# Changing an antibody Fv against bacteriohemerythrin

The target was bacteriohemerythrin from Azospirillum: MPYIIWRSRMSVGIERIDEDHKQMIRCVNDLDTAINQAVYDPRLTAQTLLSLCQYTKSHFDREEMLMRAVEYPDFAVHKHQHDTARAMLQDICESFMQAPEKAVAERIYKFAADWLVQHILIADMKMVPHIVGTATPAPALAPVPSAVS

The starting Fv, numbered sequentially along each chain: VH: DVQLQESGPSLVKPSQTLSLTCSVTGDSKTSNYWSWIRKFPGNRLEYMGFVDNEDVTLYNPSLKSRISITRDTSKNQYYLDLNSVTTEDTATYYCANNRLEYWGQGTLVTVSA VL: DIVLTQSPATLSVTPGNSVSLSCRASQSVSEFLHWYQQKSHESPRLLIKYAEKRVSGIPSRFSGSGSGTDFTLSINSVETEDFGMYFCQQDYSSNPTFGGGTKLEIK

Folding the sequences together gives this model.
């Protein structure tokens, strides 16, 4: 039932990370939708779950790269949270593959809505001052500005 | 299946460094932390810390001035060094995978003069 | 540190009867609570992960329940091989901790 709406206060100020969060929120909402269809479709649910797992992995990988680059002081603690979630997601996905029942999908939705979204909004926000506030602006030696998408 | 085995001295003198090796065999292609845990006389378990596949470490705050956990991926071995030991470090030492699903047999280390 | 308090410290039971072991966390650990059995001179053996998921190979008489701060390990129809120590463990925080254990012994 809970539907998650992206709000500007959820932004961490980094476009690539915000896009990951938007995609993860979209996947959680799509999973809610897939579970509540009049006719339960385990294939649609599996596609949505795979997307959630892929964006979660990409998000964690991207954050870990960023935290290393800025020497984030709580990197090991934050990475531990990611690795704990990776392990639980793997376990839940294996359970769904063995028994692709609606009840298993509902458990995945609850985990994603309760833990992953909360991790994004709380733990990821803690790193923002260390990335934005402490970074020295790189020289503007970027490729041709503008003309491309 | 993953199998772990601890090795090292069974007796260490106070003020010295306790050094143990964890040898890991079996398929470990998944991302894993490798942990050290000890059990004191009286059945109290204490998590000591881990090292992961990217050399990230986290240590129990009570030990962080004395502990080092390292690895040698070419040998699939993981090491515990605990400096400046006292008799209170007498315990059975275990290595385990990151979710503590697979444990070694344990090795008793006695710290005594 | 998150403190895990197990009760009772010792539980005496006649084989065939059922028991429940309690683990209470000083703050929420969500579902990141795991149960271990350790018999004398053996390594700990993982029984239940994530509060309620029985590990492959663990008999169905073992079950777990709970979330947040209050967790229970249930053993239906205790067998003689079940006597030993039982520990809960949390890995919600970056410093995992164990409970003090419950000794399950024959009555």
């Amino acid at each position: 039932m809970p539907y998650i709406i992206w709000r500007s206060r959820m932004s961490v100020g980094i476009e690539r990370i915000d896009e990951d969060h938007k995609q993860m929120i979209r996947c959680v909402n799509d999973l809610d939708t897939a579970i509540n269809q009049a006719v339960y479709d385990p294939r649609l649910t599996a596609q949505t779950l795979l997307s959630l797992c892929q964006y979660t992995k990409s998000h964690f990988d991207r954050e870990e790269m960023l935290m290393r680059a800025v020497e984030y002081p709580d990197f090991a603690v934050h990475k531990h949270q990611h690795d704990t979630a990776r392990a639980m997601l793997q376990d839940i996905c294996e359970s769904f593959m063995q028994a692709p029942e609606k009840a298993v999908a509902e458990r995945i939705y609850k985990f994603a809505a309760d833990w992953l979204v909360q991790h994004i909004l709380i733990a990821d926000m803690k790193m923002v001052p260390h990335i934005v506030g402490t970074a020295t602006p790189a020289p503007a030696l970027a490729p041709v500005p503008s003309a491309v998408s | 299946d993953v199998q772990l085995q601890e090795s090292g001295p069974s007796l260490v003198k106070p003020s010295q460094t306790l050094s143990l090796t964890c040898s890991v065999t079996g398929d470990s292609k998944t991302s894993n932390y490798w942990s050290w845990i000890r059990k004191f006389p009286g059945n109290r378990l204490e998590y000591m810390g881990f090292v992961d596949n990217e050399d990230v470490t986290l240590y129990n705050p009570s030990l962080k001035s004395r502990i080092s956990i390292t690895r040698d991926t070419s040998k699939n071995q993981y090491y515990l060094d605990l400096n400046s030991v006292t008799t209170e470090d007498t315990a059975t030492y275990y290595c385990a995978n990151n979710r503590l699903e697979y444990w070694g047999q344990g090795t008793l280390v006695t710290v005594s003069a | 540190d998150i403190v895990l308090t197990q009760s009772p410290a010792t539980l005496s039971v006649t084989p065939g009867n059922s028991v429940s072991l309690s683990c209470r966390a000083s703050q929420s650990v969500s579902e990141f609570l795991h149960w271990y059995q350790q018999k004398s001179h053996e390594s700990p053996r993982l029984l239940i992960k994530y509060a309620e998921k029985r590990v492959s190979g663990i008999p169905s008489r073992f079950s777990g329940s709970g979330s947040g701060t209050d967790f229970t390990l249930s053993i239906n129809s205790v067998e003689t091989e079940d006597f030993g120590m039982y520990f809960c463990q949390q890995d919600y925080s970056s410093n995992p901790t164990f409970g003090g254990g419950t000794k399950l012994e024959i009555k």

Every structure and outcome here was computed by a prediction model, and none was measured in a laboratory.

## 1. Mutant at VH 56 and 99

VH V56→D with VH R99→V caused a large predicted loss relative to the starting design. V56 in CDR-H2 had rested against target A76 and K79, and R99 in CDR-H3 against target A87. The mutant could not be placed reliably, so its contacts offered no explanation.

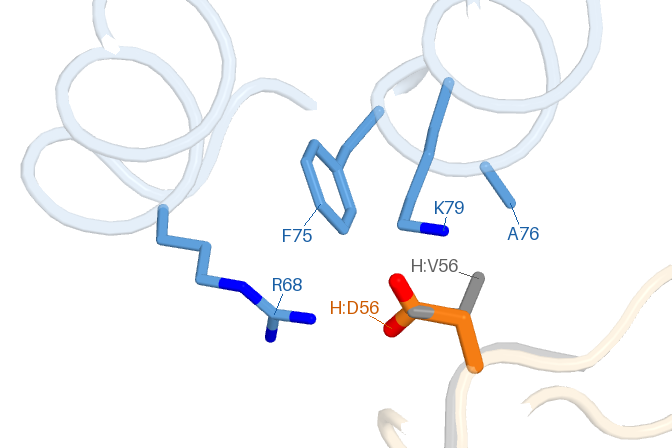
VH V56→D is overlaid on the earlier pose near target R68, F75, A76 and K79, with the old side chain gray, the new one orange and target residues blue. Throughout, dashed lines are the polar contacts of just the one model drawn; the text counts only contacts that most of the models share.

## 2. Mutant at VH 52, VH 57 and VL 50

With VH D52→G, VH T57→Y and VL Y50→F, predicted binding was weaker. VH D52 had formed a salt bridge with target K79, VH T57 had grazed target A76, and VL Y50 had lain against target M88 and D91. Losing the salt bridge was a plausible cause, but the new pose was too uncertain to tell.

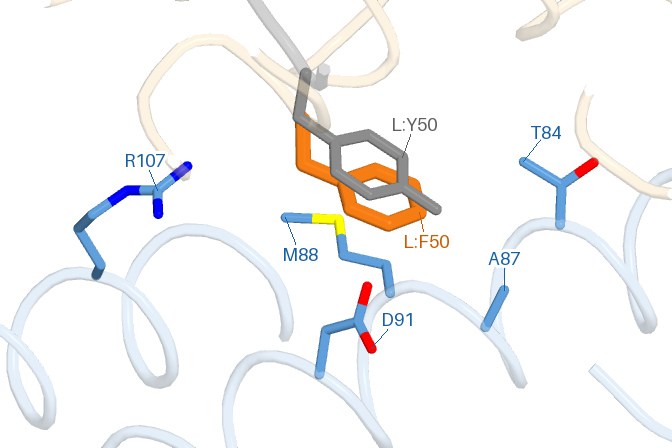
VL Y50→F is shown with target T84, A87, M88, D91 and R107.

## 3. Mutant at VL 50

VL Y50→W gave a large predicted gain and became the incumbent. In CDR-L2, tryptophan kept tyrosine's contacts with target M88 and D91, reached target A87, and added a backbone-mediated hydrogen bond with target R107. Its broader ring probably covered more of the nonpolar helix surface. Elsewhere, VL D91 gained a backbone hydrogen bond with target H80, while VH L58 left target V77.

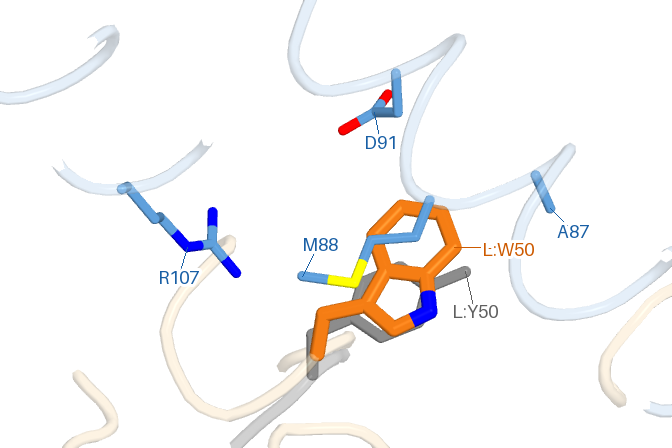
VL Y50→W appears beside target A87, M88, D91 and R107.

## 4. Mutant at VH 52 and VL 94

The pair VH D52→W and VL S94→N was far less likely to bind, by the model. Tryptophan could not replace the aspartate's salt bridge to target K79, and asparagine enlarged a CDR-L3 residue that had touched target V77. Either might have mattered, and no dependable pose emerged.

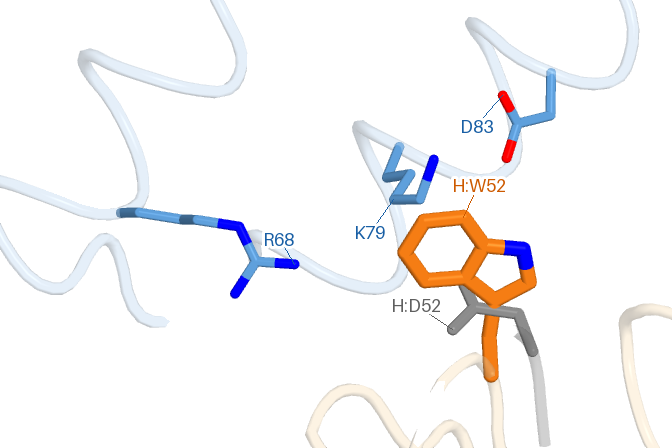
VH D52→W is drawn with target R68, K79 and D83.

## 5. Mutant at VH 56

VH V56→M was predicted to impair binding. Methionine retained valine's contacts in the incumbent, target F75 and A76, and extended to target K79, but VH L58 lost touch with target H80. The longer chain may have unsettled its neighbors, so extra reach brought no benefit.

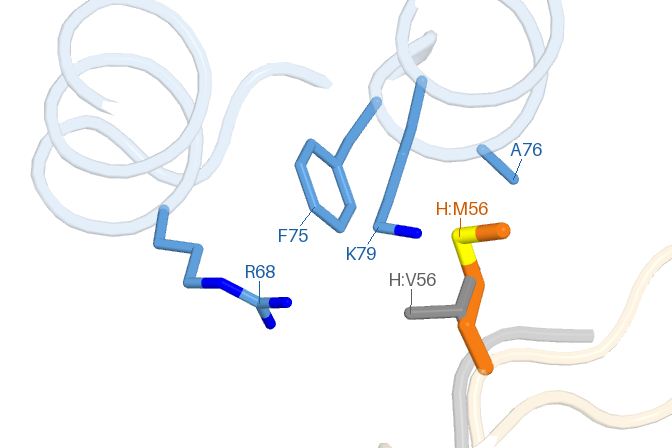
VH V56→M is shown among target R68, F75, A76 and K79.

## 6. Mutant at VH 52 and VL 92

Predicted binding was much weaker after VH D52→S and VL Y92→M. Serine removed the charge that paired with target K79, whereas VL Y92 had made no lasting target contact. That cast suspicion on the VH change, although the mutant's placement was unreliable and neither change was tested alone.

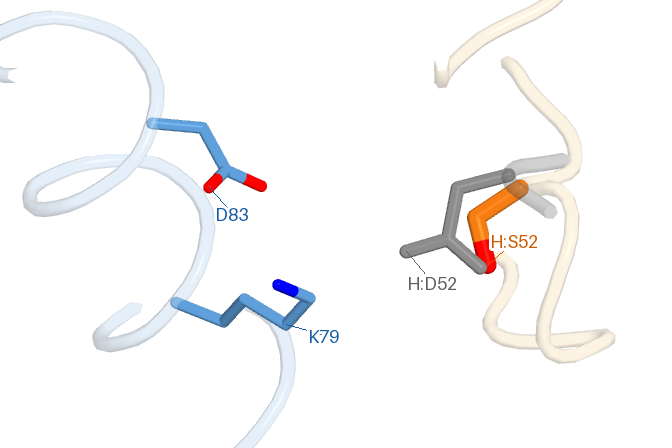
VH D52→S appears with target K79 and D83.

## 7. Mutant at VL 94

VL S94→R was predicted to be strongly deleterious. Arginine still touched target V77, but VL D91 and S93 both lost their backbone hydrogen bonds with target H80. New contacts from VH F50 to target H80 and VH L58 to target V77 did not compensate. The long, charged side chain probably shifted CDR-L3 out of its close fit.

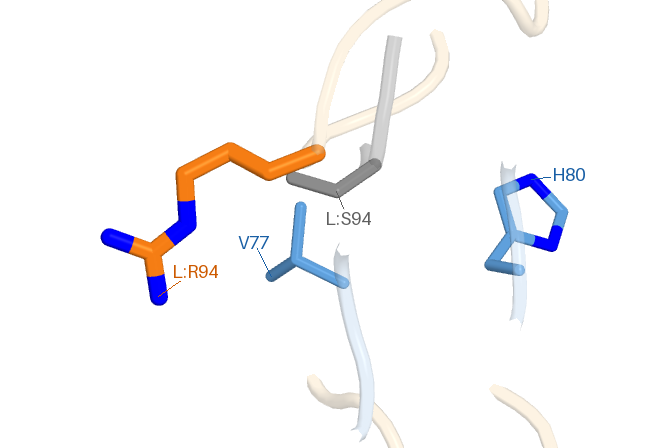
VL S94→R is drawn beside target V77 and H80.

## 8. Mutant at VH 58 and VL 52

Together, VH L58→T and VL E52→W were predicted to improve binding, and this mutant became the incumbent. VL E52 had only brushed target R107, whereas tryptophan lay against both R107 and target I92. An indole suits an aliphatic side chain and the flat face of arginine alike. VH T58 gave up leucine's packing with target A76 and H80, barely reaching A76.

VL W50 also gained target I92 and VL S94 gained target H80, while VH E54 came near the like-charged target E64. The new aromatic packing seemed the likelier source of the gain, but the changes were never separated.

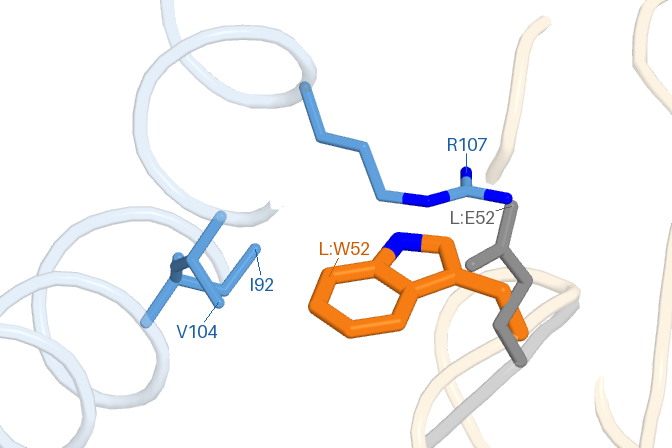
VL E52→W is shown with target I92, V104 and R107.

## 9. Mutant at VL 91

VL D91→E was predicted to be neutral, so the incumbent stayed. The backbone hydrogen bond with target H80 survived, and both the longer glutamate and VL W50 now touched target T84. These additions made no evident difference.

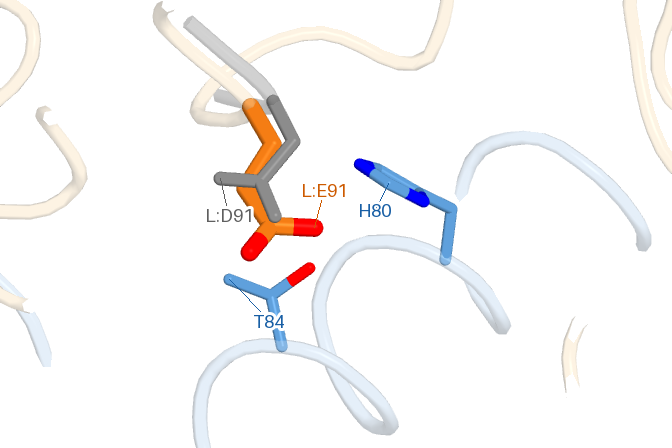
VL D91→E appears next to target H80 and T84.

## 10. Mutant at VH 52

A large predicted loss followed VH D52→K. Aspartate had paired with target K79 while sitting near the like-charged target D83. Lysine reversed this, bridging to D83 and facing K79's positive charge. VH Y33 also lost its packing with target D83, and VH V56 with target A76, though VL E31 reached target F111. The two salt bridges were apparently not interchangeable, perhaps because only the short acid let the neighboring residues sit properly.

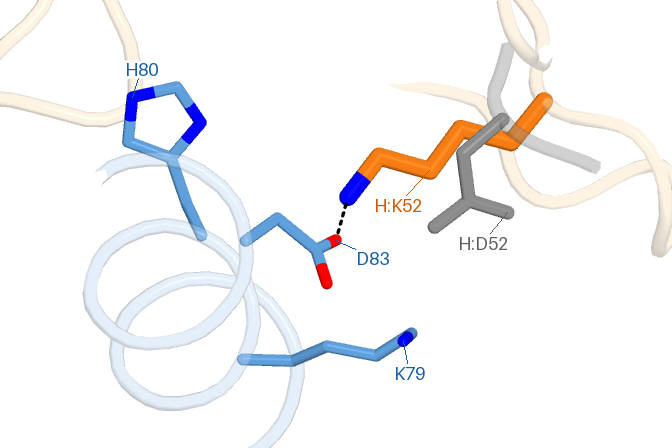
VH D52→K is drawn with target K79, H80 and D83.

## 11. Mutant at VH 52, VH 99 and VL 92

Combining VH D52→H, VH R99→Y and VL Y92→M made the design much less likely to bind, by the model. VH H52 touched target K79 without a salt bridge. VH Y99 met target A87 but lacked arginine's hydrogen bond to target T84, and VL M92 settled against target W115. VL S93 and S94 lost their contacts with target H80. Despite a hydrogen bond gained between VH Y33 and target D83, the polar losses seemed to outweigh the new packing.

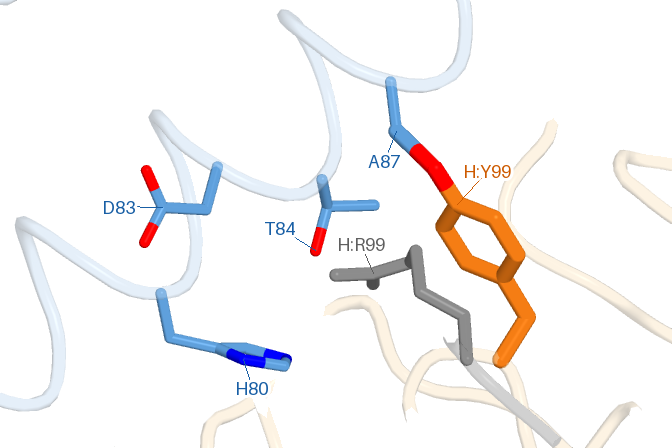
VH R99→Y is shown near target H80, D83, T84 and A87.

## 12. Mutant at VL 50 and 94

VL W50→Y with VL S94→P weakened predicted binding. Tyrosine hydrogen-bonded to target D91 and the backbone of target A87 and M88, but lacked tryptophan's reach to target I92. Proline kept serine's contacts with target V77 and H80. Elsewhere, the VL K53 salt bridge to target D91 and the VH R99 hydrogen bond to target T84 disappeared. The result agreed with the earlier preference for tryptophan, though proline may have contributed.

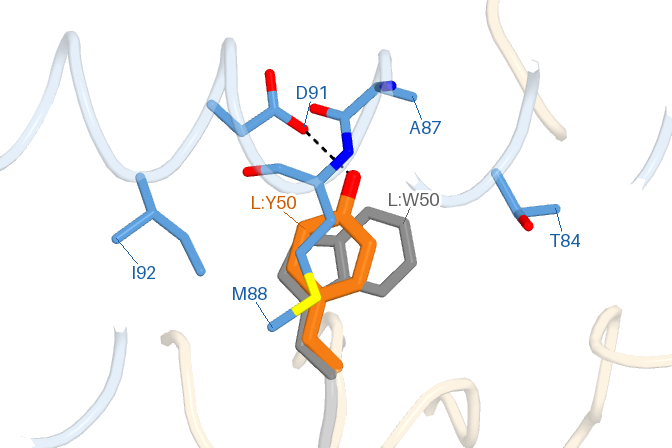
VL W50→Y appears with target T84, A87, M88, D91 and I92.

## 13. Mutant at VL 31, 51 and 91

VL E31→M, A51→Y and D91→E were jointly predicted to be beneficial, and all were carried forward in the new incumbent. In CDR-L1, methionine kept glutamate's contact with target M88 and added target F111, a nonpolar pair better suited to an uncharged chain. VL Y51 hydrogen-bonded to target R107, where alanine had made no consistent contact. VL E91 again added target T84, and VL F32 gained target A85. Since D91→E had been neutral alone, the gain probably came from M31, Y51 or both.

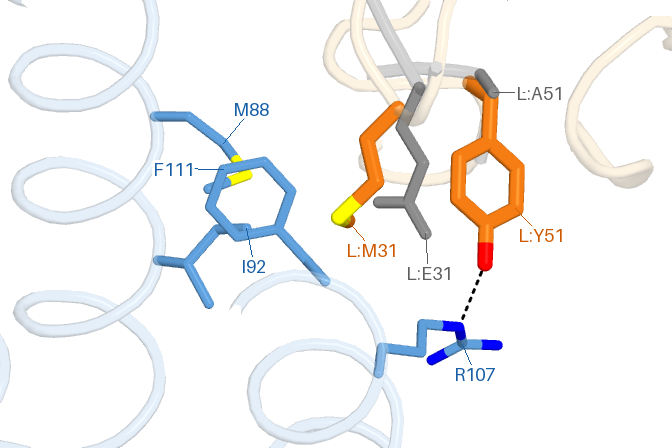
VL E31→M and A51→Y are shown with target M88, I92, R107 and F111.

## 14. Mutant at VH 99, VL 92 and VL 94

The changes VH R99→F, VL Y92→K and VL S94→P produced a predicted loss. Phenylalanine lay against target T84 and A87 but could not make arginine's hydrogen bond to T84. The contacts at VL 92 and 94 were essentially unchanged, while VL Y51 lost its hydrogen bond to target R107. The missing hydrogen bonds offered a possible explanation without singling out a change.

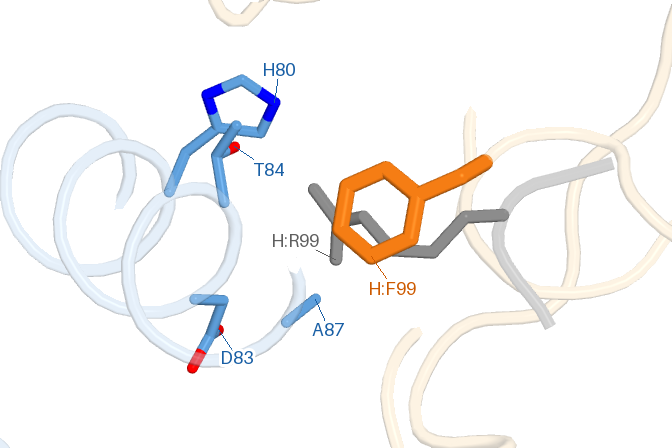
VH R99→F is drawn beside target H80, D83, T84 and A87.

## 15. Mutant at VH 52, 57 and 99

VH D52→Q, T57→S and R99→A were together predicted to be deleterious. Glutamine touched target K79 but had no charge to pair with it. Serine lost a marginal contact with target A76, and alanine reached neither target T84 nor A87. VL F32 also left target M88. The cost probably reflected several losses at once.

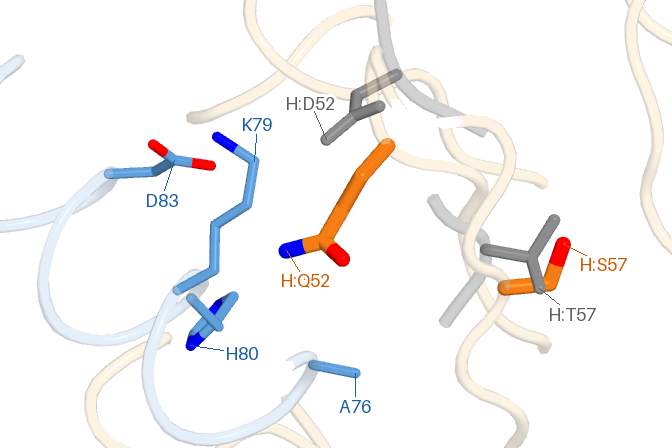
VH D52→Q and T57→S appear with target A76, K79, H80 and D83.

## 16. Mutant at VH 54

VH E54→D left predicted binding about the same and was not kept. Glutamate had bridged to target R68 while lying near the like-charged target E64. The shorter aspartate left both and paired with target K79, apparently an even trade.

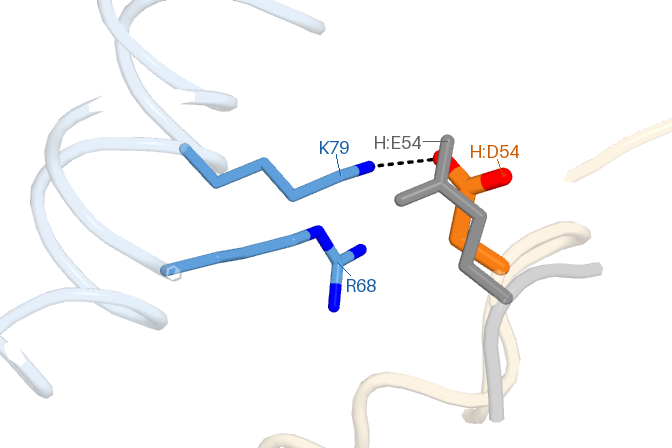
VH E54→D is shown with target R68 and K79.

## 17. Mutant at VH 99 and VL 92

Predicted binding was weaker with VH R99→K and VL Y92→F. Lysine kept the positive charge but lost arginine's hydrogen bond to target T84 and its contact with target A87. VL F92 touched target W115, where tyrosine had only skimmed target H80. Charge alone seemed insufficient at VH 99, although the VL change could have shared the blame.

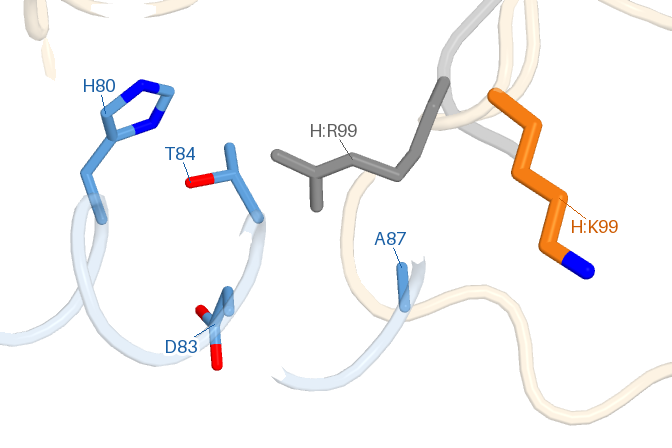
VH R99→K is drawn near target H80, D83, T84 and A87.

## The resulting design and the target's preferences

The best design overall was mutant 13: VH: DVQLQESGPSLVKPSQTLSLTCSVTGDSKTSNYWSWIRKFPGNRLEYMGFVDNEDVTTYNPSLKSRISITRDTSKNQYYLDLNSVTTEDTATYYCANNRLEYWGQGTLVTVSA VL: DIVLTQSPATLSVTPGNSVSLSCRASQSVSMFLHWYQQKSHESPRLLIKWYWKRVSGIPSRFSGSGSGTDFTLSINSVETEDFGMYFCQQEYSSNPTFGGGTKLEIK

It carried VH L58→T and VL E31→M, Y50→W, A51→Y, E52→W and D91→E. Its interface was confidently modelled, and its predicted binding was much stronger than that of the start.

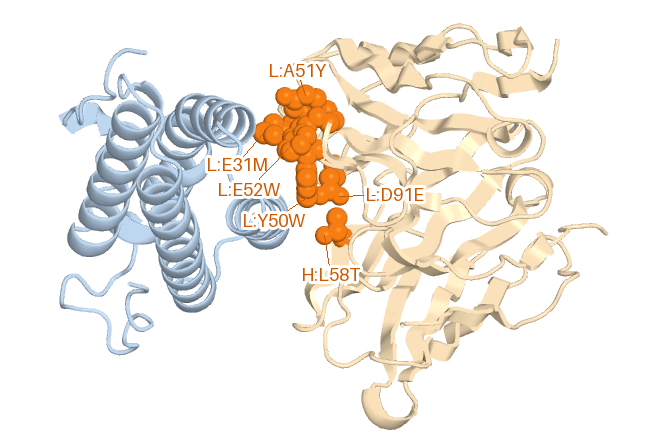
The final complex shows the target in pale blue, the binder in pale orange and the changed side chains as orange spheres.

The predictions favored large aromatic and nonpolar VL side chains over the helical patch of target A87, M88, I92, V104, F111 and W115. Tryptophan at VL 50 had the clearest support. VL M31, Y51 and W52 arrived in combinations, with the latter pair engaging target R107. Beside them, VL F32 covered target M88, F111 and W115, and VL K49 and K53 formed salt bridges with target D91, though these were never varied.

Along the polar stretch, the predictions favored aspartate at VH 52 against target K79, as every mutant replacing it fared worse. Either acid served at VH 54, and the untested VH Y33 hydrogen-bonded to target D83. Compact valine was preferred at VH 56, and arginine at VH 99, although the latter was never changed alone. Near target V77 and H80, the model favored a small serine at VL 94 and intact CDR-L3 backbone hydrogen bonds, with either acid at VL 91.

The predictions argued against removing or reversing the charge at VH 52, lengthening VH 56, placing a bulky cation at VL 94, and trading established polar contacts for extra packing.